Side-chain edits in a nanobody against a DUF433 protein

The nanobody covered a surface made mostly of loops on its target, a DUF433 domain-containing protein from Cyanophyceae. One loop offered a proline and a tyrosine beside a lysine, another a run of glycines and threonines, and a third an aspartate, a leucine and a glutamine, with arginines on a neighboring helix. The structures and binding effects described here were all computed, and nothing was measured.

Target sequence: MSQAVVNIGSLITTSPDLQSGRPIIAGTGTSVRRIVTLYKQGDSADKIVADKPYLTLAQVHAALAYYYANQQIIDQDLEAEATEYERLASQLS

Starting nanobody: QWQLVESGGGLVQAGGSLRLSCTASGFTNIIWAMGWYRQTAGNEREWVAFIFLDGSTKYADSVEGRFTISRDNAKNTVYLQMNSLKPEDTAVYYCAAYTYDDETGDEKIYWGQGTPVTVSS

Structure prediction before any mutation:
């Protein structure tokens, strides 16, 4: 039975044990930057939830809102991830 | 070597109850969610219930109010208590454990072998 109004601010958190302390959707291992990556690739929030049924639309939209409120920091993290991926790929090839 | 060991399936009459269990061992990454999916022949697996690290749960609409997922952290085991079973609940039930892939940072899902549940009318 649903009993309480959801505090949107509580939907995003950090954990030292998950995603190297990056912002995650609370209670899950799904990072904000992962949601942002999927969204920028063209996935709707509905598609993201369909593919990740442990998430809700509220959680996905909270991750996107968190991103737009913290764009510079998260975009820097996304750019660093892409650079590290390129470095590791060149070592394997 | 990782394992997901399921048990508790079987044959039960409609209106009856079963309790499934799934014990995880040998995982190198943190399991941040465990849950159950089910599958009927010719169909894709459908999610049933999840339990997360913080103890919160999520249920598919078709089972909410009848099924309860719980966890015993000391045994690294999740349970699915299935009450008021209907013939429509007949399926192979799969335990799922969610980690993340260290290389990609995306989710990685591990599956049990499945336990058949048959609900007769």
């Amino acid at each position: 039975m649903s009993q309480a109004v959801v505090n949107i601010g509580s939907l995003i958190t950090t954990s030292p044990d998950l995603q190297s302390g990056r912002p995650i959707i609370a209670g899950t291992g799904t990072s904000v930057r992962r949601i942002v990556t999927l969204y920028k690739q063209g996935d709707s929030a509905d598609k993201i939830v369909a593919d990740k049924p442990y998430l809700t639309l509220a959680q996905v939209h909270a991750a996107l809102a968190y991103y737009y409120a913290n764009q510079q920091i998260i975009d820097q993290d996304l750019e660093a991830e892409a650079t590290e991926y390129e470095r590791l790929a060149s070592q394997l090839s | 070597q990782w394992q997901l060991v399921e048990s508790g399936g079987g044959l039960v009459q409609a209106g009856g109850s079963l309790r499934l269990s799934c014990t995880a061992s040998g995982f190198t990454n943190i399991i941040w969610a465990m849950g159950w999916y089910r599958q009927t022949a010719g169909n894709e697996r459908e999610w049933v219930a999840f339990i997360f690290l913080d103890g919160s749960t999520k249920y598919a609409d078709s089972v909410e109010g009848r099924f309860t997922i719980s966890r015993d952290n000391a045994k690294n085991t999740v349970y699915l208590q299935m009450n008021s079973l209907k013939p429509e609940d007949t399926a192979v039930y799969y335990c799922a454990a969610y980690t993340y892939d260290d290389e990609t940072g995306d989710e990685k899902i591990y599956w049990g072998q499945g336990t058949p549940v048959t609900v007769s009318s």

Residues are numbered sequentially along each chain, without an antibody numbering scheme. Each step edited the best nanobody so far, called the template, and was compared with it.

Step 1 combined p.Asp54Leu in CDR2 with p.Asp106Leu in CDR3. Binder Asp54 had no lasting contact with the target, while Asp106 formed salt bridges with target Arg34 and Lys52. The pair ranked far worse and was dropped. The variant could not be placed reliably on the target. Leucine may have been ill suited to polar surroundings at either site, but the two effects could not be separated.

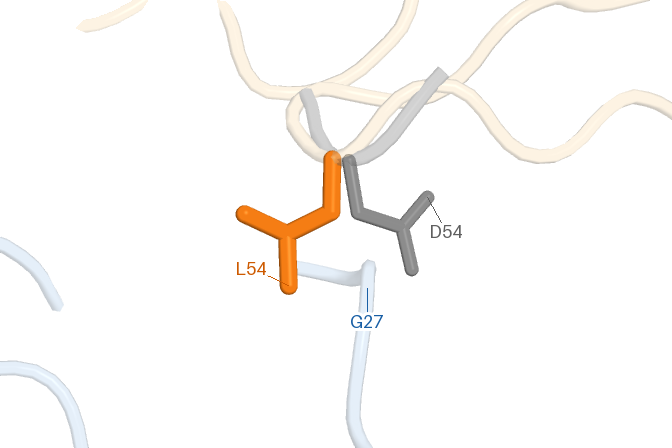
The p.Asp54Leu edit near target Gly27, laid onto the template's pose, with the old side chain gray, the new one orange and the target's residues blue. Here and below, any dashes link polar atoms that lie close in one sampled model; a bond that most other predictions lack is treated as absent in the text.

Step 2 made p.Tyr100Asp and p.Asp106Glu, both in CDR3. Binder Tyr100 only grazed target Gln19, and Asp106 paired with target Arg34 and Lys52. Predicted affinity was higher, and this variant became the template. Asp100 lay against target Leu18 and Gln19, hydrogen bonding to both the backbone and the side chain of the glutamine. Glu106 kept the salt bridge to target Arg34 but not the one to Lys52. A residue smaller than tyrosine may have fitted this loop more closely, although neither edit could be credited alone.

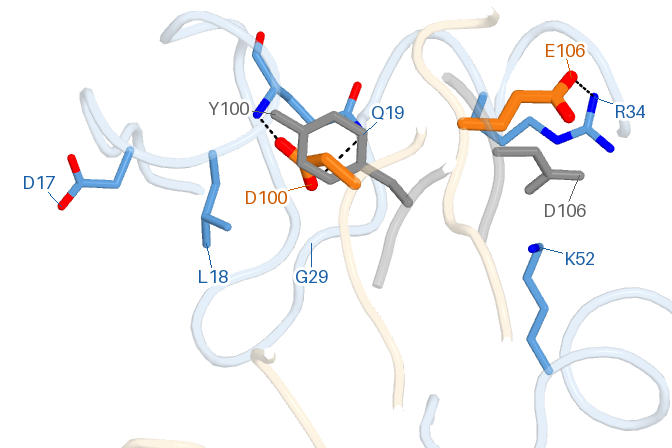
The p.Tyr100Asp and p.Asp106Glu edits with target Leu18, Gln19, Arg34 and Lys52.

Step 3 was p.Glu107Val. In the template, this CDR3 glutamate hydrogen bonded to target Thr30 and Tyr54 and formed a salt bridge with target Lys52. The calculation strongly disfavored the edit, and the template stood. No trustworthy pose emerged. Valine is short and can neither accept hydrogen bonds through its side chain nor balance a lysine's charge, so it probably left those polar groups without a partner.

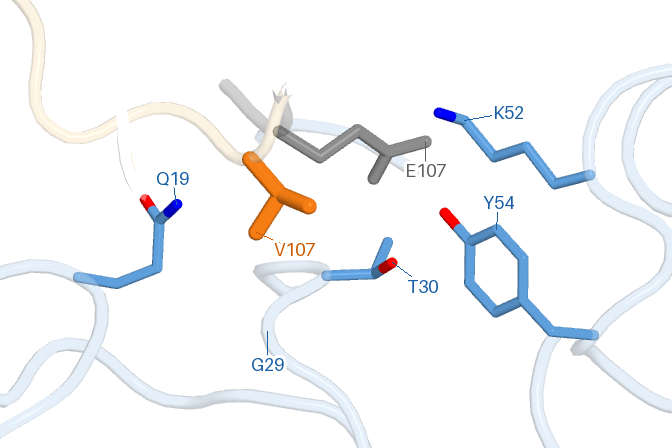
The p.Glu107Val edit, laid onto the template's pose, with target Thr30, Lys52 and Tyr54.

In step 4, p.Ile30Val in CDR1 accompanied p.Glu107Arg. Binder Ile30 rested against target Asp17, and Glu107 engaged target Thr30, Lys52 and Tyr54. Together the edits were expected to reduce affinity sharply, and neither was kept. The binding geometry was left uncertain. Placing a positive charge beside the target's lysine seemed a likelier cause than trimming a methyl group from the isoleucine.

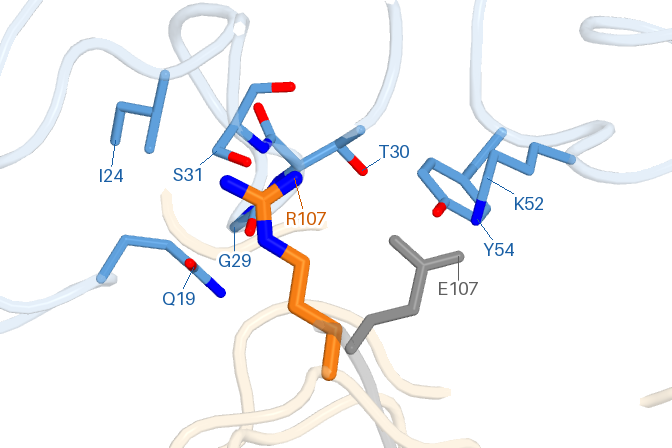
The p.Glu107Arg edit, overlaid on the template's pose, near target Thr30, Lys52 and Tyr54.

Step 5 introduced p.Phe50Lys in CDR2, where the phenylalanine lay against target Pro53 and Tyr54. It was predicted to impair binding severely and was set aside. The complex could not be modelled with confidence. Proline and tyrosine rings both pack well on an aromatic face, and a flexible, charged lysine was presumably a poor substitute.

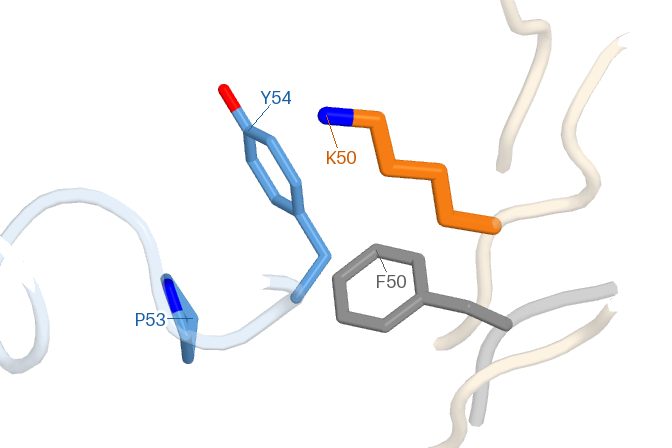
The p.Phe50Lys edit beside target Pro53 and Tyr54.

Step 6 paired p.Tyr98Phe with p.Gly105Lys in CDR3. Binder Tyr98 touched target Tyr54, and the backbone of Gly105 hydrogen bonded to target Gln19. The ranking was essentially unchanged, so the template stayed. Phe98 still met the tyrosine, and Lys105 made the same backbone bond. This suggested that the hydroxyl at 98 was dispensable, and that a contact made through the main chain at 105 could accommodate a long side chain.

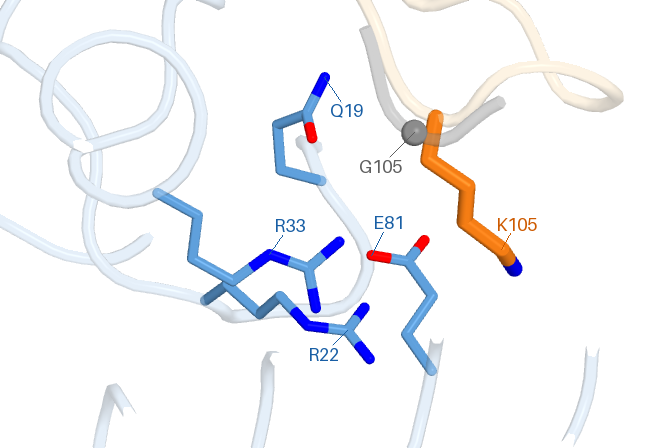
The p.Gly105Lys edit with target Gln19, Arg22, Arg33 and Glu81.

Step 7 brought together p.Phe52His in CDR2 and p.Glu107Met. Binder Phe52 leaned on target Tyr54, which Glu107 also held, along with target Thr30 and Lys52. Predicted affinity was much lower, and the variant was discarded. It had no dependable pose. Methionine has roughly the reach of glutamate without the carboxylate, which fitted a need for charge and hydrogen bonding at 107, though the more polar ring at 52 may have contributed.

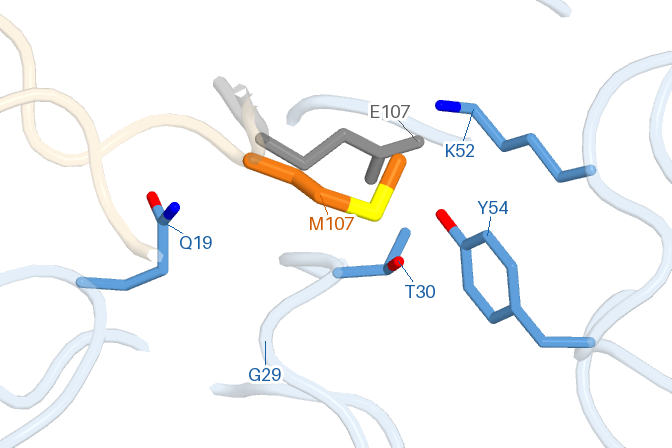
The p.Glu107Met edit, placed on the template's pose, with target Thr30, Lys52 and Tyr54.

Step 8 changed both CDR2 phenylalanines, through p.Phe50Tyr and p.Phe52Glu. Each had contacted target Tyr54, and Phe50 also met target Pro53. This variant ranked far below the template and went no further. Its position on the target was unresolved. A carboxylate in place of a packing ring could have been costly, as could an added hydroxyl in a snug site.

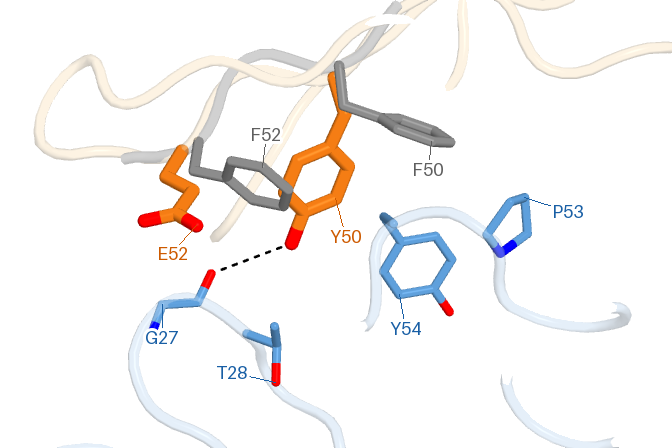
The p.Phe50Tyr and p.Phe52Glu edits near target Thr28, Pro53 and Tyr54.

Step 9 made p.Asp100Leu and p.Thr104Asn in CDR3. Binder Asp100 touched target Leu18 and hydrogen bonded to Gln19, whereas Thr104 merely brushed target Arg33 and Glu81. The calculation had no real preference, and the template was retained. Leu100 settled against target Gln19 and Gly29, and Asn104 made no persistent contact. Nonpolar packing may have made up for the lost hydrogen bonds, so position 100 did not seem to require an acid.

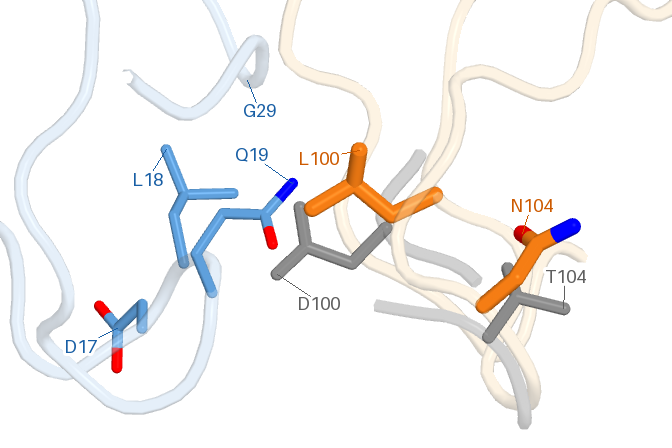
The p.Asp100Leu and p.Thr104Asn edits with target Leu18, Gln19 and Gly29.

Step 10 combined p.Trp32Tyr in CDR1 with p.Glu106Tyr. Binder Trp32 spanned target Leu18, Thr28, Gly29 and Tyr54, and Glu106 paired with target Arg34. The edits were predicted to impair binding greatly and were not carried forward. No convincing arrangement of the complex was found. Tyrosine may have been unable to bridge the target's loops as the broad indole did, but a bulky ring at 106 could also have interfered.

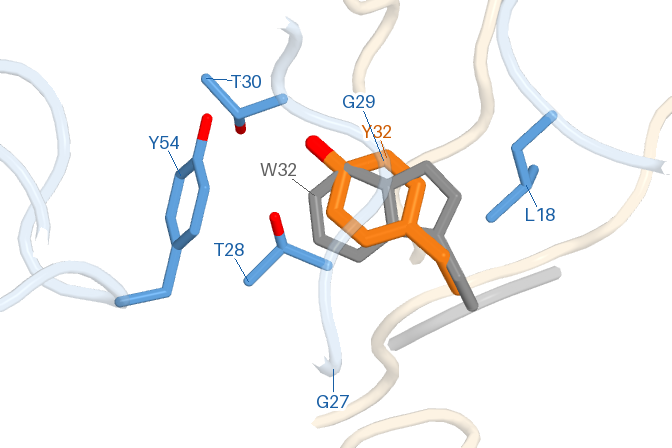
The p.Trp32Tyr edit among target Leu18, Thr28, Gly29 and Tyr54.

In step 11, the edits were p.Trp32Phe and p.Tyr98Ser. Both original rings touched target Tyr54, with Trp32 extending to target Leu18, Thr28 and Gly29. The variant ranked worse, leaving the template in place. Phe32 reached only target Gly29, and Ser98 had no stable contact. Elsewhere, binder Phe50 lost target Pro53, and framework Trp47 gained target Tyr54. Binder Lys58 traded its hydrogen bonds to the backbone of target Pro53 and Leu55 for bonds to the Tyr54 backbone and to Gln59. Removing aromatic bulk apparently let the interface slip into a poorer fit.

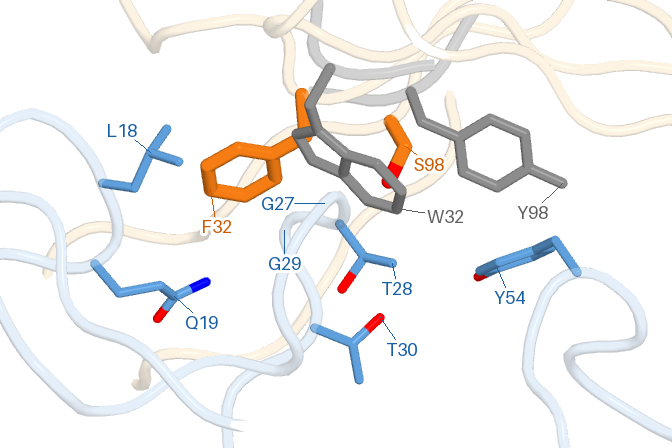
The p.Trp32Phe and p.Tyr98Ser edits with target Leu18, Thr28, Gly29 and Tyr54.

Step 12 joined p.Trp32Met to p.Thr104Leu. The binder's tryptophan lay across the target's loops, while its threonine only skimmed target Arg33 and Glu81. The pair was heavily disfavored by the calculation and was dropped. Without a reliable pose, new contacts could not be assigned. Since Thr104 had contributed so little, exchanging a flat, rigid indole for a flexible chain was the more plausible cause.

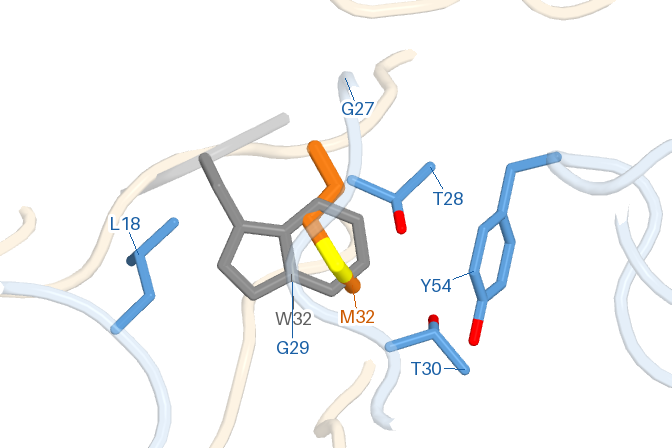
The p.Trp32Met edit near target Leu18, Thr28, Gly29 and Tyr54.

Step 13 consisted of p.Trp32Val and p.Asp100Asn. Both old residues touched target Leu18, with Trp32 also covering target Thr28, Gly29 and Tyr54, and Asp100 bonding to target Gln19. Predicted affinity was far lower, and the template held. The model settled on no clear binding mode. Asparagine preserves the shape of aspartate and can still hydrogen bond, so suspicion fell mainly on the space left by valine.

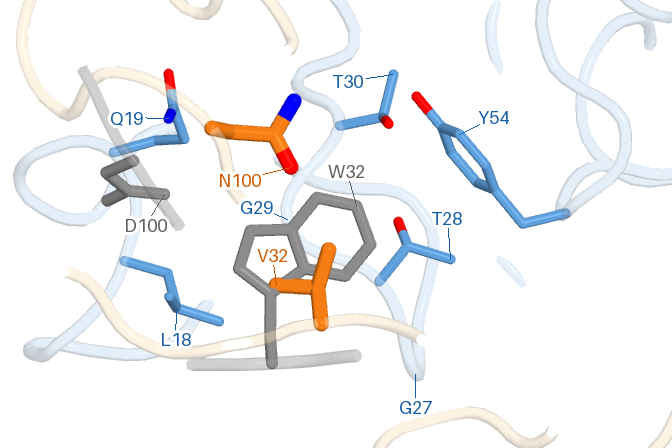
The p.Trp32Val and p.Asp100Asn edits with target Leu18, Gln19, Gly29 and Tyr54.

Step 14 was p.Trp32Thr alone, replacing the ring that met target Leu18, Thr28, Gly29 and Tyr54. It ranked far worse and was not adopted. The pose was again uncertain, and here the loss belonged to a single edit. A target glycine leaves its backbone open to a broad, flat partner, and threonine was probably too small to cover that surface and reach the neighboring loops.

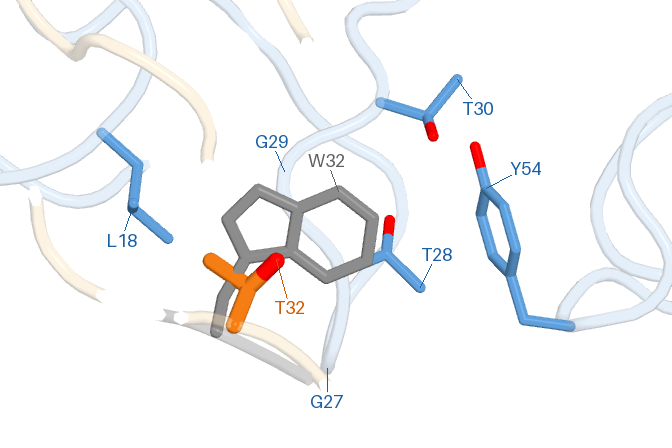
The p.Trp32Thr edit, laid onto the template's pose, with target Leu18, Thr28, Gly29 and Tyr54.

Step 15 made p.Glu106Ser, at the binder residue salt bridged to target Arg34. Predicted affinity stayed about level, and the template kept its glutamate. Ser106 still touched the arginine and made a backbone hydrogen bond to target Gln19, while the backbone of binder Gly105 gained one to target Ser31. Either the salt bridge was worth little, as is common for solvent-exposed pairs, or the new bonds compensated.

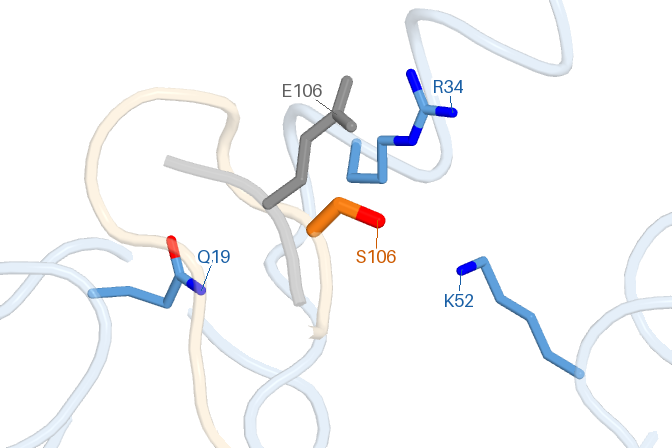
The p.Glu106Ser edit with target Gln19, Arg34 and Lys52.

Step 16 combined p.Tyr98Phe and p.Glu107Val. Binder Tyr98 sat against target Tyr54, and Glu107 linked that tyrosine with target Thr30 and Lys52. The combination was expected to reduce affinity greatly and was discarded. It yielded no credible pose. The valine had been enough to do this in step 3, and the phenylalanine, tolerated in step 6, evidently offered no rescue.

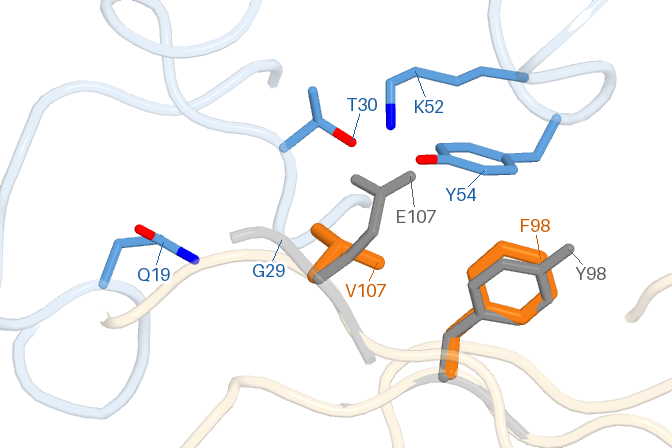
The p.Tyr98Phe and p.Glu107Val edits, overlaid on the template's pose, near target Thr30, Lys52 and Tyr54.

Step 17 introduced p.Ala33Leu in CDR1, where the alanine had no consistent contact with the target. The calculation strongly favored it, and the variant became the template. Leu33 reached target Tyr54, joining the binder's aromatic residues around that ring. The longer side chain most likely filled a space that alanine had left open, burying more nonpolar surface.

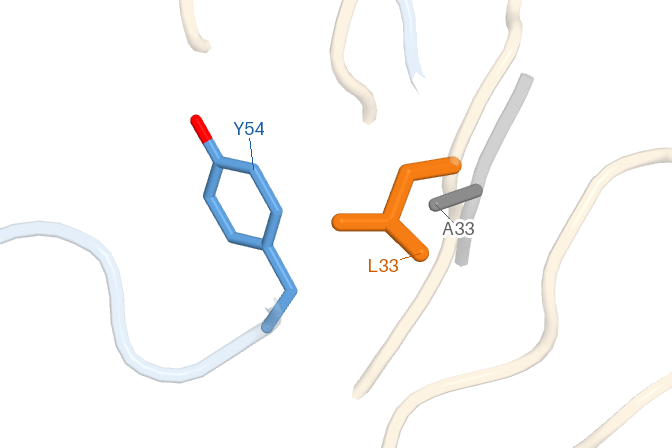
The p.Ala33Leu edit beside target Tyr54.

Step 18 was p.Phe52Tyr, at a binder ring that rested on target Tyr54. It ranked about the same as the template and was not taken up. Tyr52 preserved the packing and added a hydrogen bond to the backbone of target Tyr54. That bond may have only repaid the cost of stripping water from the groups involved.

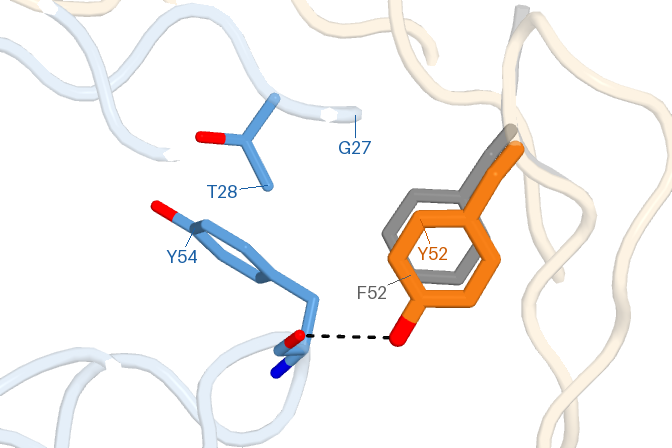
The p.Phe52Tyr edit with target Gly27, Thr28 and Tyr54.

The best design overall was the template from step 17, carrying p.Ala33Leu, p.Tyr100Asp and p.Asp106Glu. It ranked far better than the starting nanobody, and its interface was predicted with moderate confidence.

Final nanobody: QWQLVESGGGLVQAGGSLRLSCTASGFTNIIWLMGWYRQTAGNEREWVAFIFLDGSTKYADSVEGRFTISRDNAKNTVYLQMNSLKPEDTAVYYCAAYTDDDETGEEKIYWGQGTPVTVSS

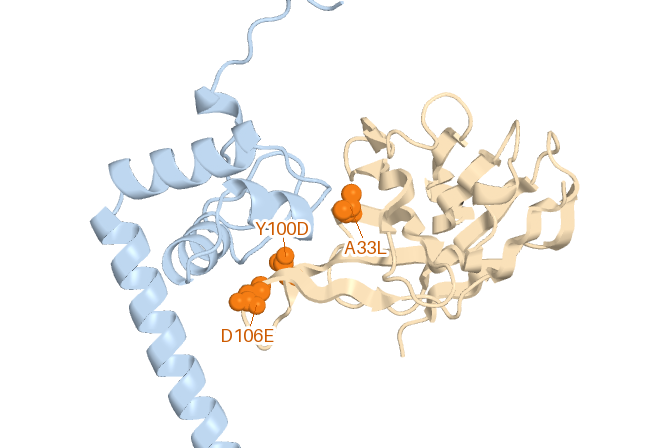
The whole final complex, with the target pale blue, the binder pale orange and the side chains that differ from the start as orange spheres.

What the predictions favored above all was a close enclosure of target Tyr54. On the binder, that meant tryptophan at 32 to span the adjacent loops, leucine rather than alanine at 33, and aromatic rings at 50, 52 and 98, with phenylalanine or tyrosine serving at the latter two. Binder Glu107 supplied the polar side of the enclosure, meeting target Thr30, Lys52 and Tyr54. Binder Trp47 and Lys58 also held the loop around target Pro53, though neither was varied.

The rest of the CDR3 contact surface appeared more forgiving, accepting aspartate or leucine at 100, glycine or lysine at 105, and glutamate or serine at 106. The predictions argued against shrinking binder Trp32, removing or reversing the charge of Glu107, and putting a charged residue in place of Phe50. On the weaker evidence of paired edits, they also discouraged histidine or glutamate at binder position 52, serine at 98, and leucine or tyrosine at 106.